# Tuning an antibody Fv against a PqqD family protein

The target was a PqqD family protein from unclassified Candidatus Rokubacteria.

Target sequence: MILSKSPATAWRVIEGEAVILSLDTKVFRGLNAVGSRVWELIDGRRSVDEIVTEIVGEFEVAPEVATRDVGTFVAELLEKRLVTAAPP

Starting Fv, with VH and VL each numbered sequentially: VH: QVQLVQSGAEVKKPGSSVKVSCKASGYTFTNFAISWVRQAPGQGLEYLGIIYPKNGDTNYNEKFKGRVTITADKSTSTAYMELSSLRSEDTAVYYCARNAGSANGGTAGIKVWGQGTMVTVSS VL: DVVMTQSPLSLPVTLGQPASISCRSSQSLLDSDGDNLLYWFQQRPGQSPRRLIYKASNRDSGVPDRFSGSGSGTDFTLKISRVEAEDVGVYYCMQNRQSPPTFGQGTKLEIK

Folding the sequences together gives this model.
């Protein structure tokens, strides 16, 4: 499944940290450094597993920790409809 | 692919300065710090300093403070290290290296190295 | 500065046999998050260093699983379970707990 940002979101990246707004719910969410990078990598070209691979290559984080934490974060973004998934 | 490509070898006289460039590619330049490390012939590794390209902040090894200047040009994704008042003991291979990102806001170490630049200081 | 002491400085090893390199720091490398800020690098002949292990025990991606790091506080070990010909080179530990980061003297691994 390939991930894209929902058209129903707005975001801004300030000094490497993303803030996202759901246009449907009007809720703001700030992201830490890893979450902001995950958000940047959600560009219609990558699966969750490919995003995890990028995160492990860029940050000092164990692969199993990254898989769990990125997976949980992406599941939350999907649940809140901030991100959409499509077949490759 | 993350890549750091350094400028070519230099031969310098004592008392002069050298400026080594480090062109980064394959990643967002402002998201990762750049460190500089040297290796004298047949010797170990010695840290010179670091720059955070996002804001230009630097931190230098006190041994070299006053002689080393590290800068970054965001528009060209290039870091520079200038060493002044060169002495023969400054003869070394100079490396730039990109630090990893920190997942927890803590300290991240050196990860990706450039190919090195030989600087020879002789009369 | 934190002094990093490696032993041995020269390590001849028979192909297929294990190798072990010790690194000792003059101060604890443990940070407030419980991480040991100790790193291992390999420098093959004529090449730039390559990072093998970060934070004492974590292999970077692409590093063969025959490499492992262990230790805590001031005493750290890099192990190669079965040495291969491509493992020839100099191995450095580095601490990143205190500024400036400092390196061990290096351990030259050779096939005998």

All structures and binding effects here were computed, and would need experiments to confirm them.

## 1. VL Y54W

Upon VL Y54W, the complex was predicted to form more readily. This framework tyrosine had rested against target Glu60 and hydrogen-bonded to the backbone of Val61 and Ala62. Tryptophan gave up those bonds but packed along the whole stretch, suggesting that broad aromatic cover suited this target loop better. The candidate became the parent.

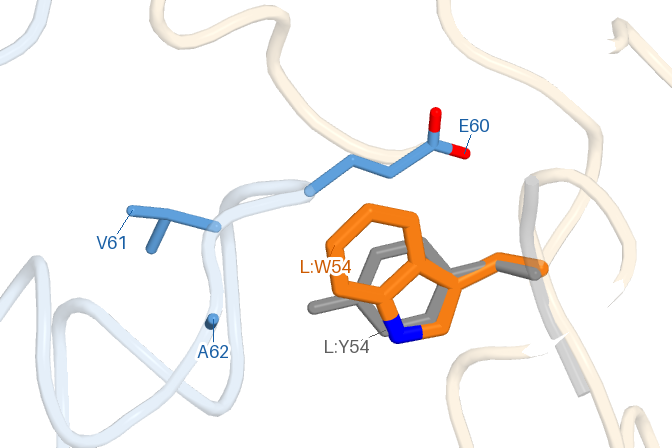
VL Y54W with target Glu60, Val61 and Ala62, showing the old side chain in gray, the new one in orange and target residues in blue. These views use one predicted model apiece and draw its polar contacts as dashes; the text goes by what most predictions agree on, which may be fewer bonds.

## 2. VH G101D

Once VH G101D was introduced, the predicted interaction weakened sharply. In CDR-H3, Gly101 had formed backbone-to-backbone hydrogen bonds with target Glu58 and Glu60. The mutant could not be placed reliably on the target, so its contacts were unknown, though repulsion between aspartate and those glutamates was a plausible cause. The parent was kept.

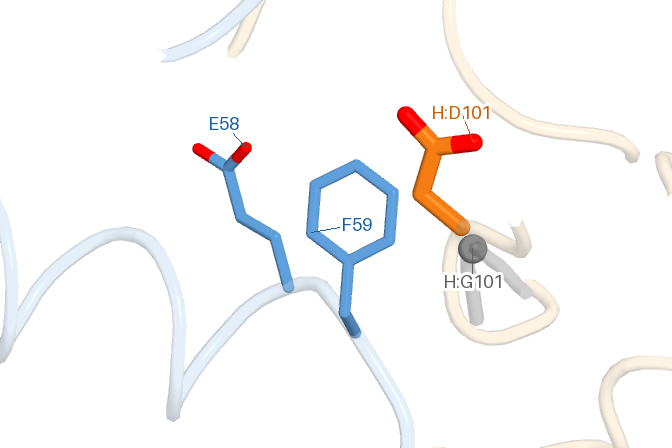
VH G101D with target Glu58 and Phe59.

## 3. VH N31R

Relative to the parent, VH N31R was predicted to benefit binding. Asn31, in CDR-H1, had only grazed target Glu40. Arginine formed a salt bridge with it, hydrogen-bonded to the backbone of target Gly16 and Ala33, and lay against Gly16 and Arg37.

VH Thr30 and Phe32 also gained packing against target Glu15 and Phe59, respectively. Together, these gains apparently outweighed the like charge of target Arg37 and a lost hydrogen bond from VH Lys54 to the Glu15 backbone. The mutation was carried forward.

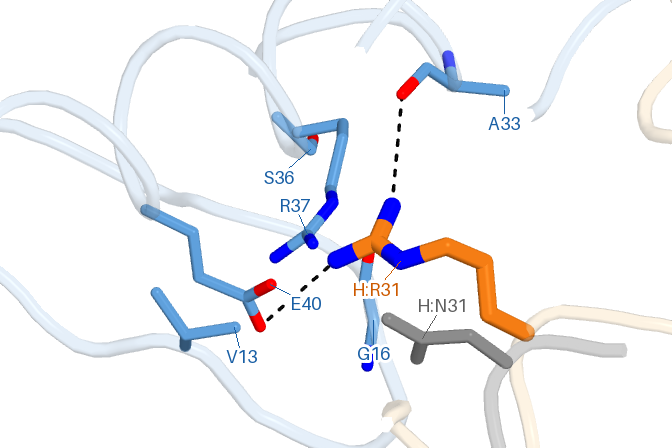
VH N31R with target Gly16, Ala33, Arg37 and Glu40.

## 4. VH G101L

Due to VH G101L, the modelled interaction was reinforced. Leucine preserved glycine's backbone bonds to target Glu58 and Glu60 and added hydrophobic contact with Phe59. Since a larger residue fitted, aspartate's earlier problem was probably charge or polarity.

Meanwhile, VH Thr28 lost a hydrogen bond to target Glu40, VH Thr30 its packing against Glu15, and VH Arg31 its bond to the Gly16 backbone. The Phe59 contact seemed worth the trade, and this candidate became the parent.

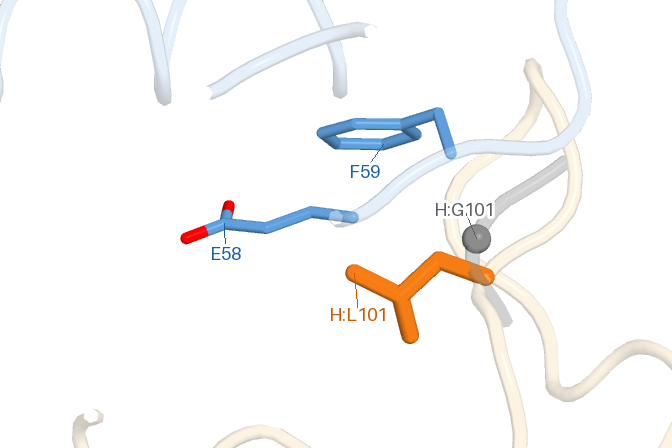
VH G101L with target Glu58 and Phe59.

## 5. VL Y39K

Upon VL Y39K, the complex was predicted to form far less readily. Tyr39, in CDR-L1, had both hydrogen-bonded to target Glu60 and packed against it. Lysine offered a salt bridge instead, while VL Arg51 lost its packing against Glu60 and VH Lys111 settled against target Gly57. Charge pairing apparently could not replace a close fit around the glutamate, and the mutation was dropped.

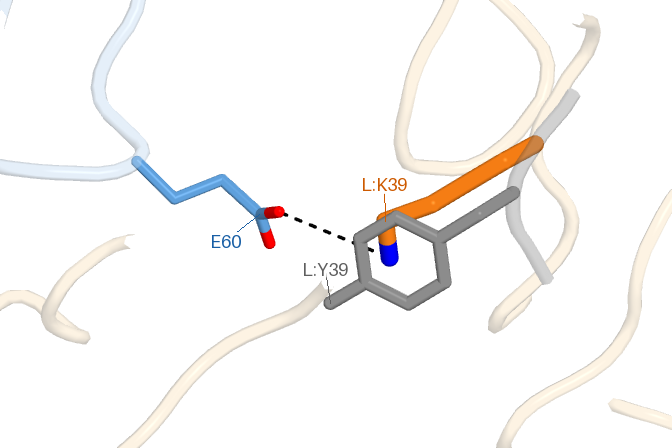
VL Y39K with target Glu60.

## 6. VH G109A

Once VH G109A was introduced, the predicted interaction persisted essentially unaltered. This CDR-H3 position hydrogen-bonded to target Glu60 through its backbone, which alanine did just as glycine had. The added methyl group made no new contact, and the parent stayed.

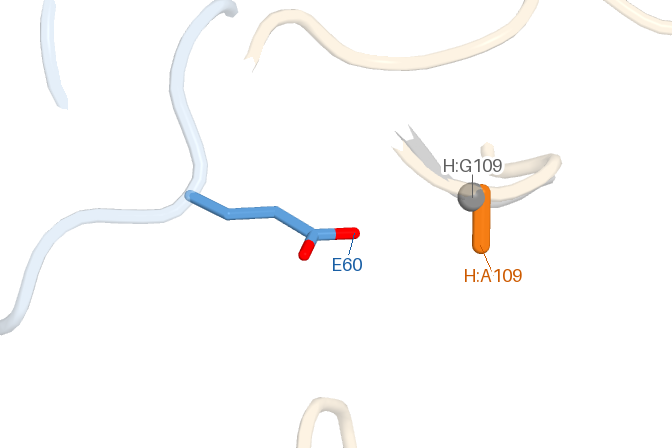
VH G109A with target Glu60.

## 7. VH S102G

VH S102G was computed to be roughly neutral for binding. Serine at this CDR-H3 position had merely brushed target Phe59, and glycine did the same, so the side chain probably contributed little. The parent kept its serine.

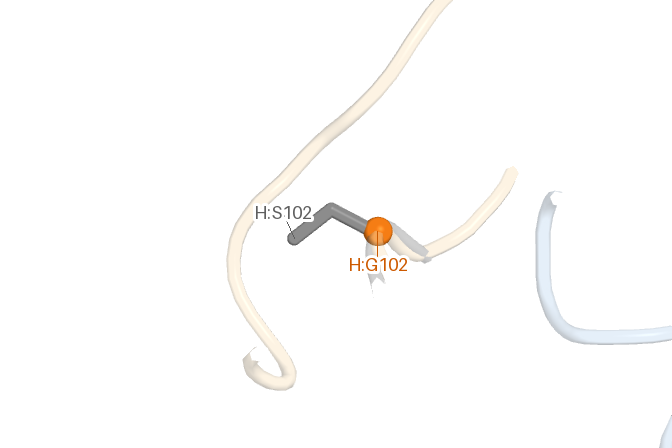
VH S102G, with no target residue near enough to be drawn.

## 8. VH A100R

Due to VH A100R, the modelled interaction was severely undermined. Ala100, in CDR-H3, had sat against target Glu60, whereas arginine hydrogen-bonded to the backbone of target Val56.

The disturbance extended further: VH Arg31 switched its salt bridge from target Glu40 to Glu58, VH Lys111 lost its bond to the target Gly57 backbone, and VL Arg51 stopped packing against Glu60. The long side chain probably could not fit without displacing other contacts. It was not retained.

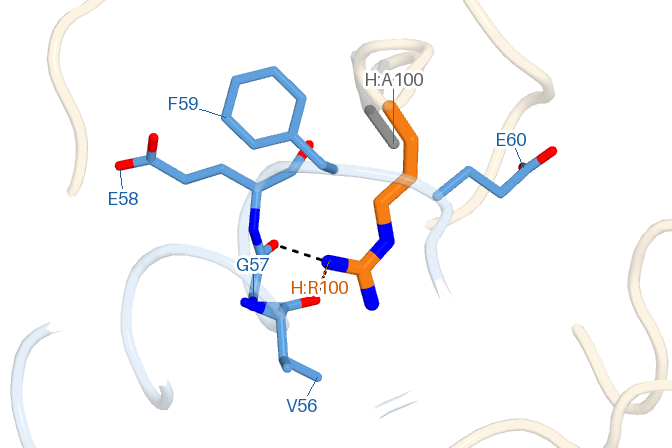
VH A100R with the target stretch from Val56 to Glu60.

## 9. VL S61G

Upon VL S61G, the complex was expected to form about as readily as before. Ser61, in CDR-L2, had made only glancing contact with target Val56, and glycine had no consistent partner on the target. Losing so faint a contact seemed to cost little, and the parent was unchanged.

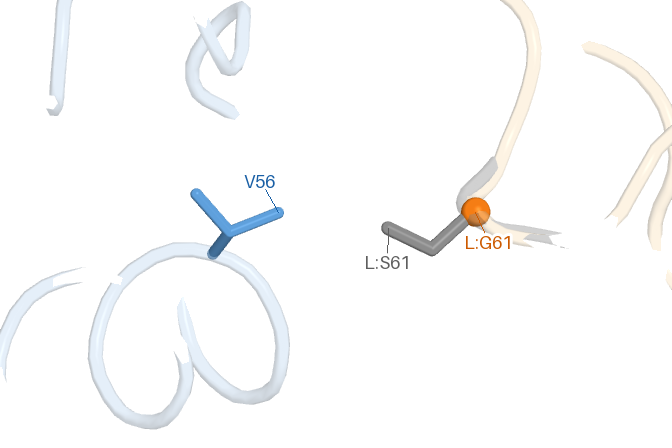
VL S61G with target Val56.

## 10. VL S61V

With VL S61V in place, the predicted interaction stayed much the same. Valine skimmed target Pro63 as well as Val56, but presumably buried too little hydrophobic surface to matter. Serine remained in the parent.

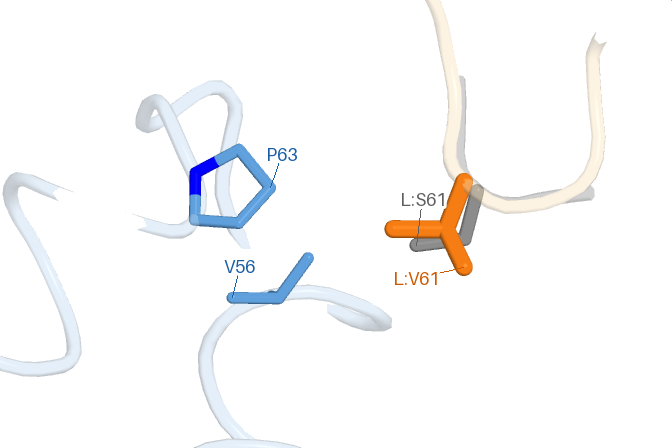
VL S61V with target Val56 and Pro63.

## 11. VH A100D

Relative to the parent, VH A100D was predicted to be detrimental to binding. Aspartate packed against target Glu60 as alanine had, but brought a negative charge next to it. VL Lys55 gained a salt bridge to Glu60, while VL Arg51 lost its packing there and VH Lys111 its bond to the target Gly57 backbone.

With both arginine and aspartate faring poorly, the position appeared to favor a small, uncharged residue. Alanine was kept.

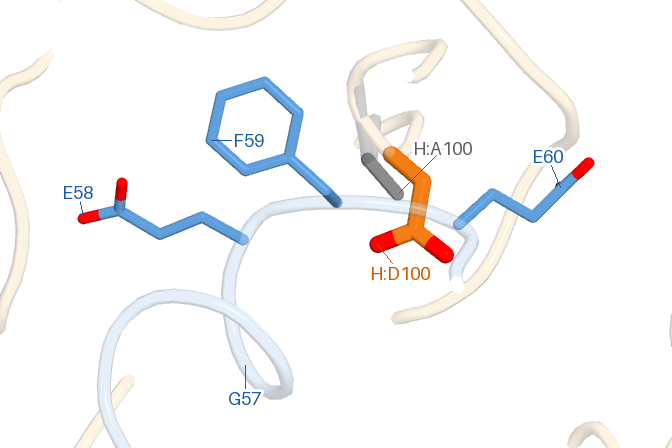
VH A100D with target Gly57, Glu58, Phe59 and Glu60.

## 12. VH A103N

VH A103N left the modelled interaction largely undisturbed. Ala103, in CDR-H3, had lightly touched target Ala33, Val34, Phe59 and Glu60. Asparagine kept these marginal contacts except that with Glu60, and its amide found no hydrogen-bond partner on the target. The parent stood.

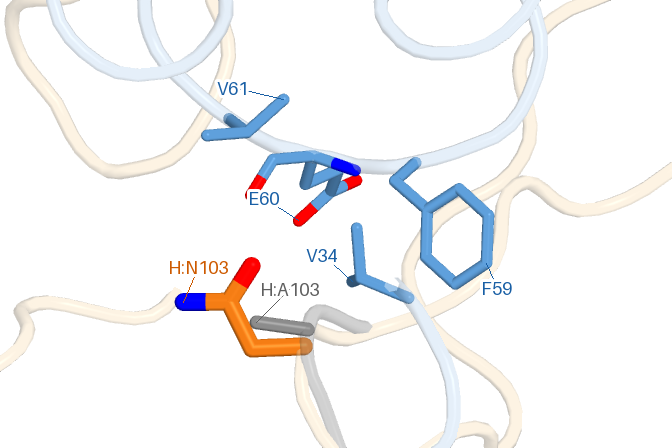
VH A103N with target Val34, Phe59, Glu60 and Val61.

## 13. VH G109R

Upon VH G109R, the complex was predicted to form much less readily. No dependable binding arrangement emerged, so the fate of glycine's backbone bond to target Glu60 was unknown. Because alanine had been tolerated, arginine's bulk or charge was a likelier cause than a strict need for glycine. The candidate was set aside.

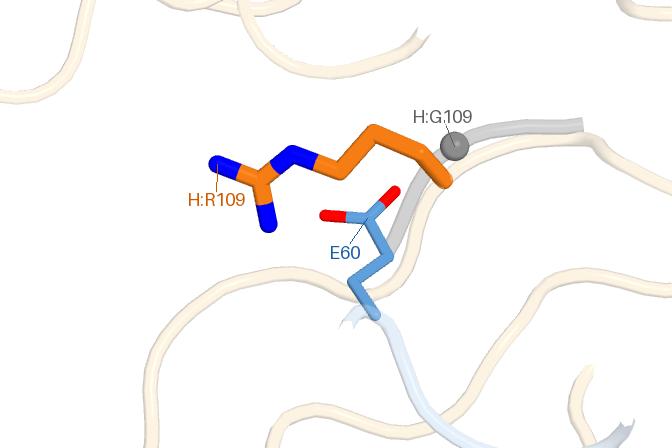
VH G109R with target Glu60.

## 14. VH R31K

Once VH R31K was introduced, the computed interaction held at about the parent's level. Like arginine, lysine formed a salt bridge with target Glu40 while lying near the positive Arg37. Either long, basic side chain seemed able to do the job, and arginine stayed.

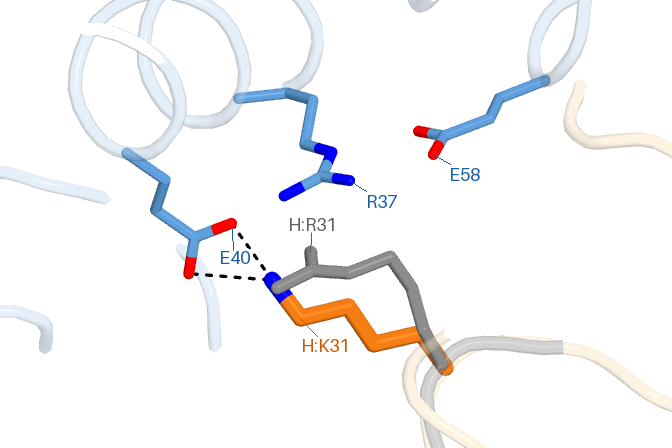
VH R31K with target Arg37, Glu40 and Glu58.

## 15. VL S61R

VL S61R was expected to be about neutral for binding. Where serine had grazed target Val56, arginine also reached Thr53 and Pro63, but engaged none of them firmly. Similar results with glycine, valine and arginine suggested a permissive position at the rim of the interface. The parent was retained.

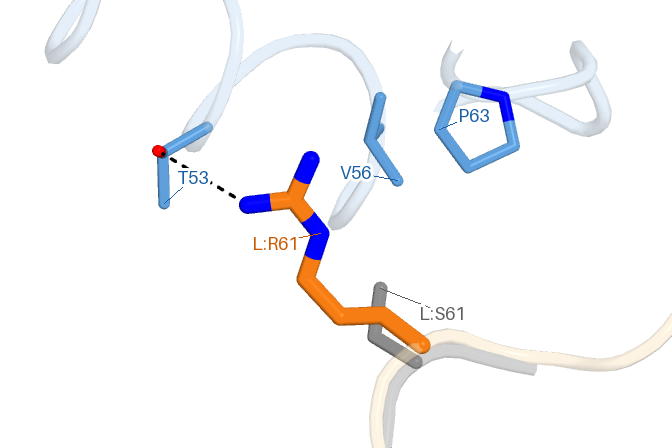
VL S61R with target Thr53, Val56 and Pro63.

## 16. VH R31W

Due to VH R31W, the predicted interaction was undermined. Tryptophan lay against target Ser36, Arg37 and Glu40, and replaced the Glu40 salt bridge with a hydrogen bond. VH Leu101 also gained packing against target Glu58. Neither the added packing nor the removal of a like charge near Arg37 seemed to repay the lost ion pair, so arginine was kept.

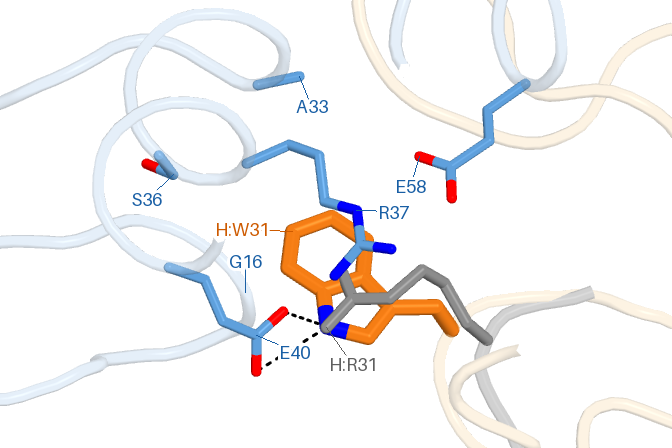
VH R31W with target Ser36, Arg37, Glu40 and Glu58.

## 17. VH A108Y

Upon VH A108Y, the modelled complex formed far less readily. Ala108, in CDR-H3, had nestled against target Glu60. Tyrosine, although larger, hardly contacted it, and VL Arg51 again lost its packing there. The ring probably disrupted the close fit around the glutamate, and the mutation was discarded.

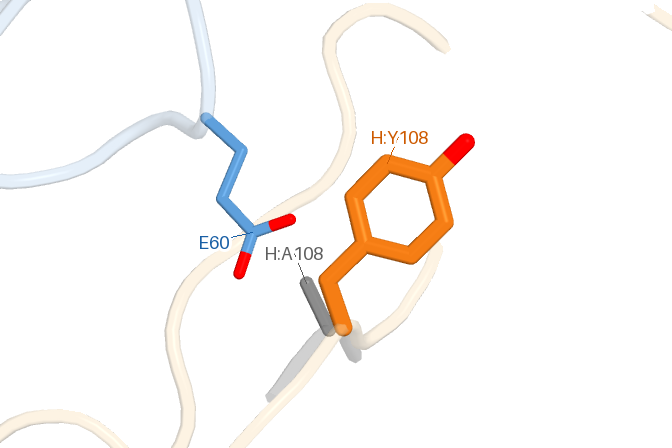
VH A108Y with target Glu60.

## The final design and what this target wants

The best design was candidate 4, which combined VL Y54W with VH N31R/G101L. It was predicted to bind far better than the starting Fv, and its interface was modelled with confidence.

Final sequence: VH: QVQLVQSGAEVKKPGSSVKVSCKASGYTFTRFAISWVRQAPGQGLEYLGIIYPKNGDTNYNEKFKGRVTITADKSTSTAYMELSSLRSEDTAVYYCARNALSANGGTAGIKVWGQGTMVTVSS VL: DVVMTQSPLSLPVTLGQPASISCRSSQSLLDSDGDNLLYWFQQRPGQSPRRLIWKASNRDSGVPDRFSGSGSGTDFTLKISRVEAEDVGVYYCMQNRQSPPTFGQGTKLEIK

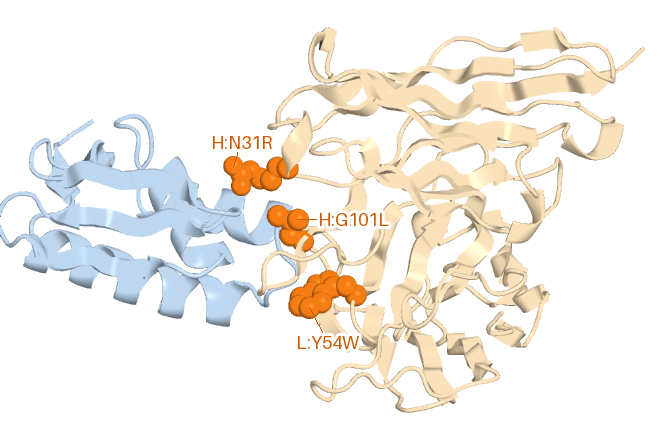
The whole final complex, with the target in pale blue, the binder in pale orange and the side chains that differ from the start as orange spheres.

The predictions favored a binder that closely enclosed target Glu60. Small side chains at VH Ala100 and Ala108 packed against it, and the VH Gly109 backbone hydrogen-bonded to it. VL Tyr39 added packing and a hydrogen bond, and VL Arg51 added packing and a salt bridge.

Around that center, they favored a broad aromatic at VL 54 to cover target Glu60 through Ala62, a hydrophobic leucine at VH 101 against target Phe59, and arginine or lysine at VH 31 to pair with the target's helical Glu40. VH Phe32 against target Glu58 and VH Lys111 at the target Gly57 backbone completed the interface, though neither was varied. The mutations tried at VH 102, VH 103 and VL 61 made little difference.

The predictions disfavored aspartate at VH 100 or 101, bulky residues at VH 100, 108 or 109, tryptophan at VH 31 and lysine at VL 39. Although this patch of the target was acidic, added positive charge appeared to help only where it left the fit around Glu60 intact.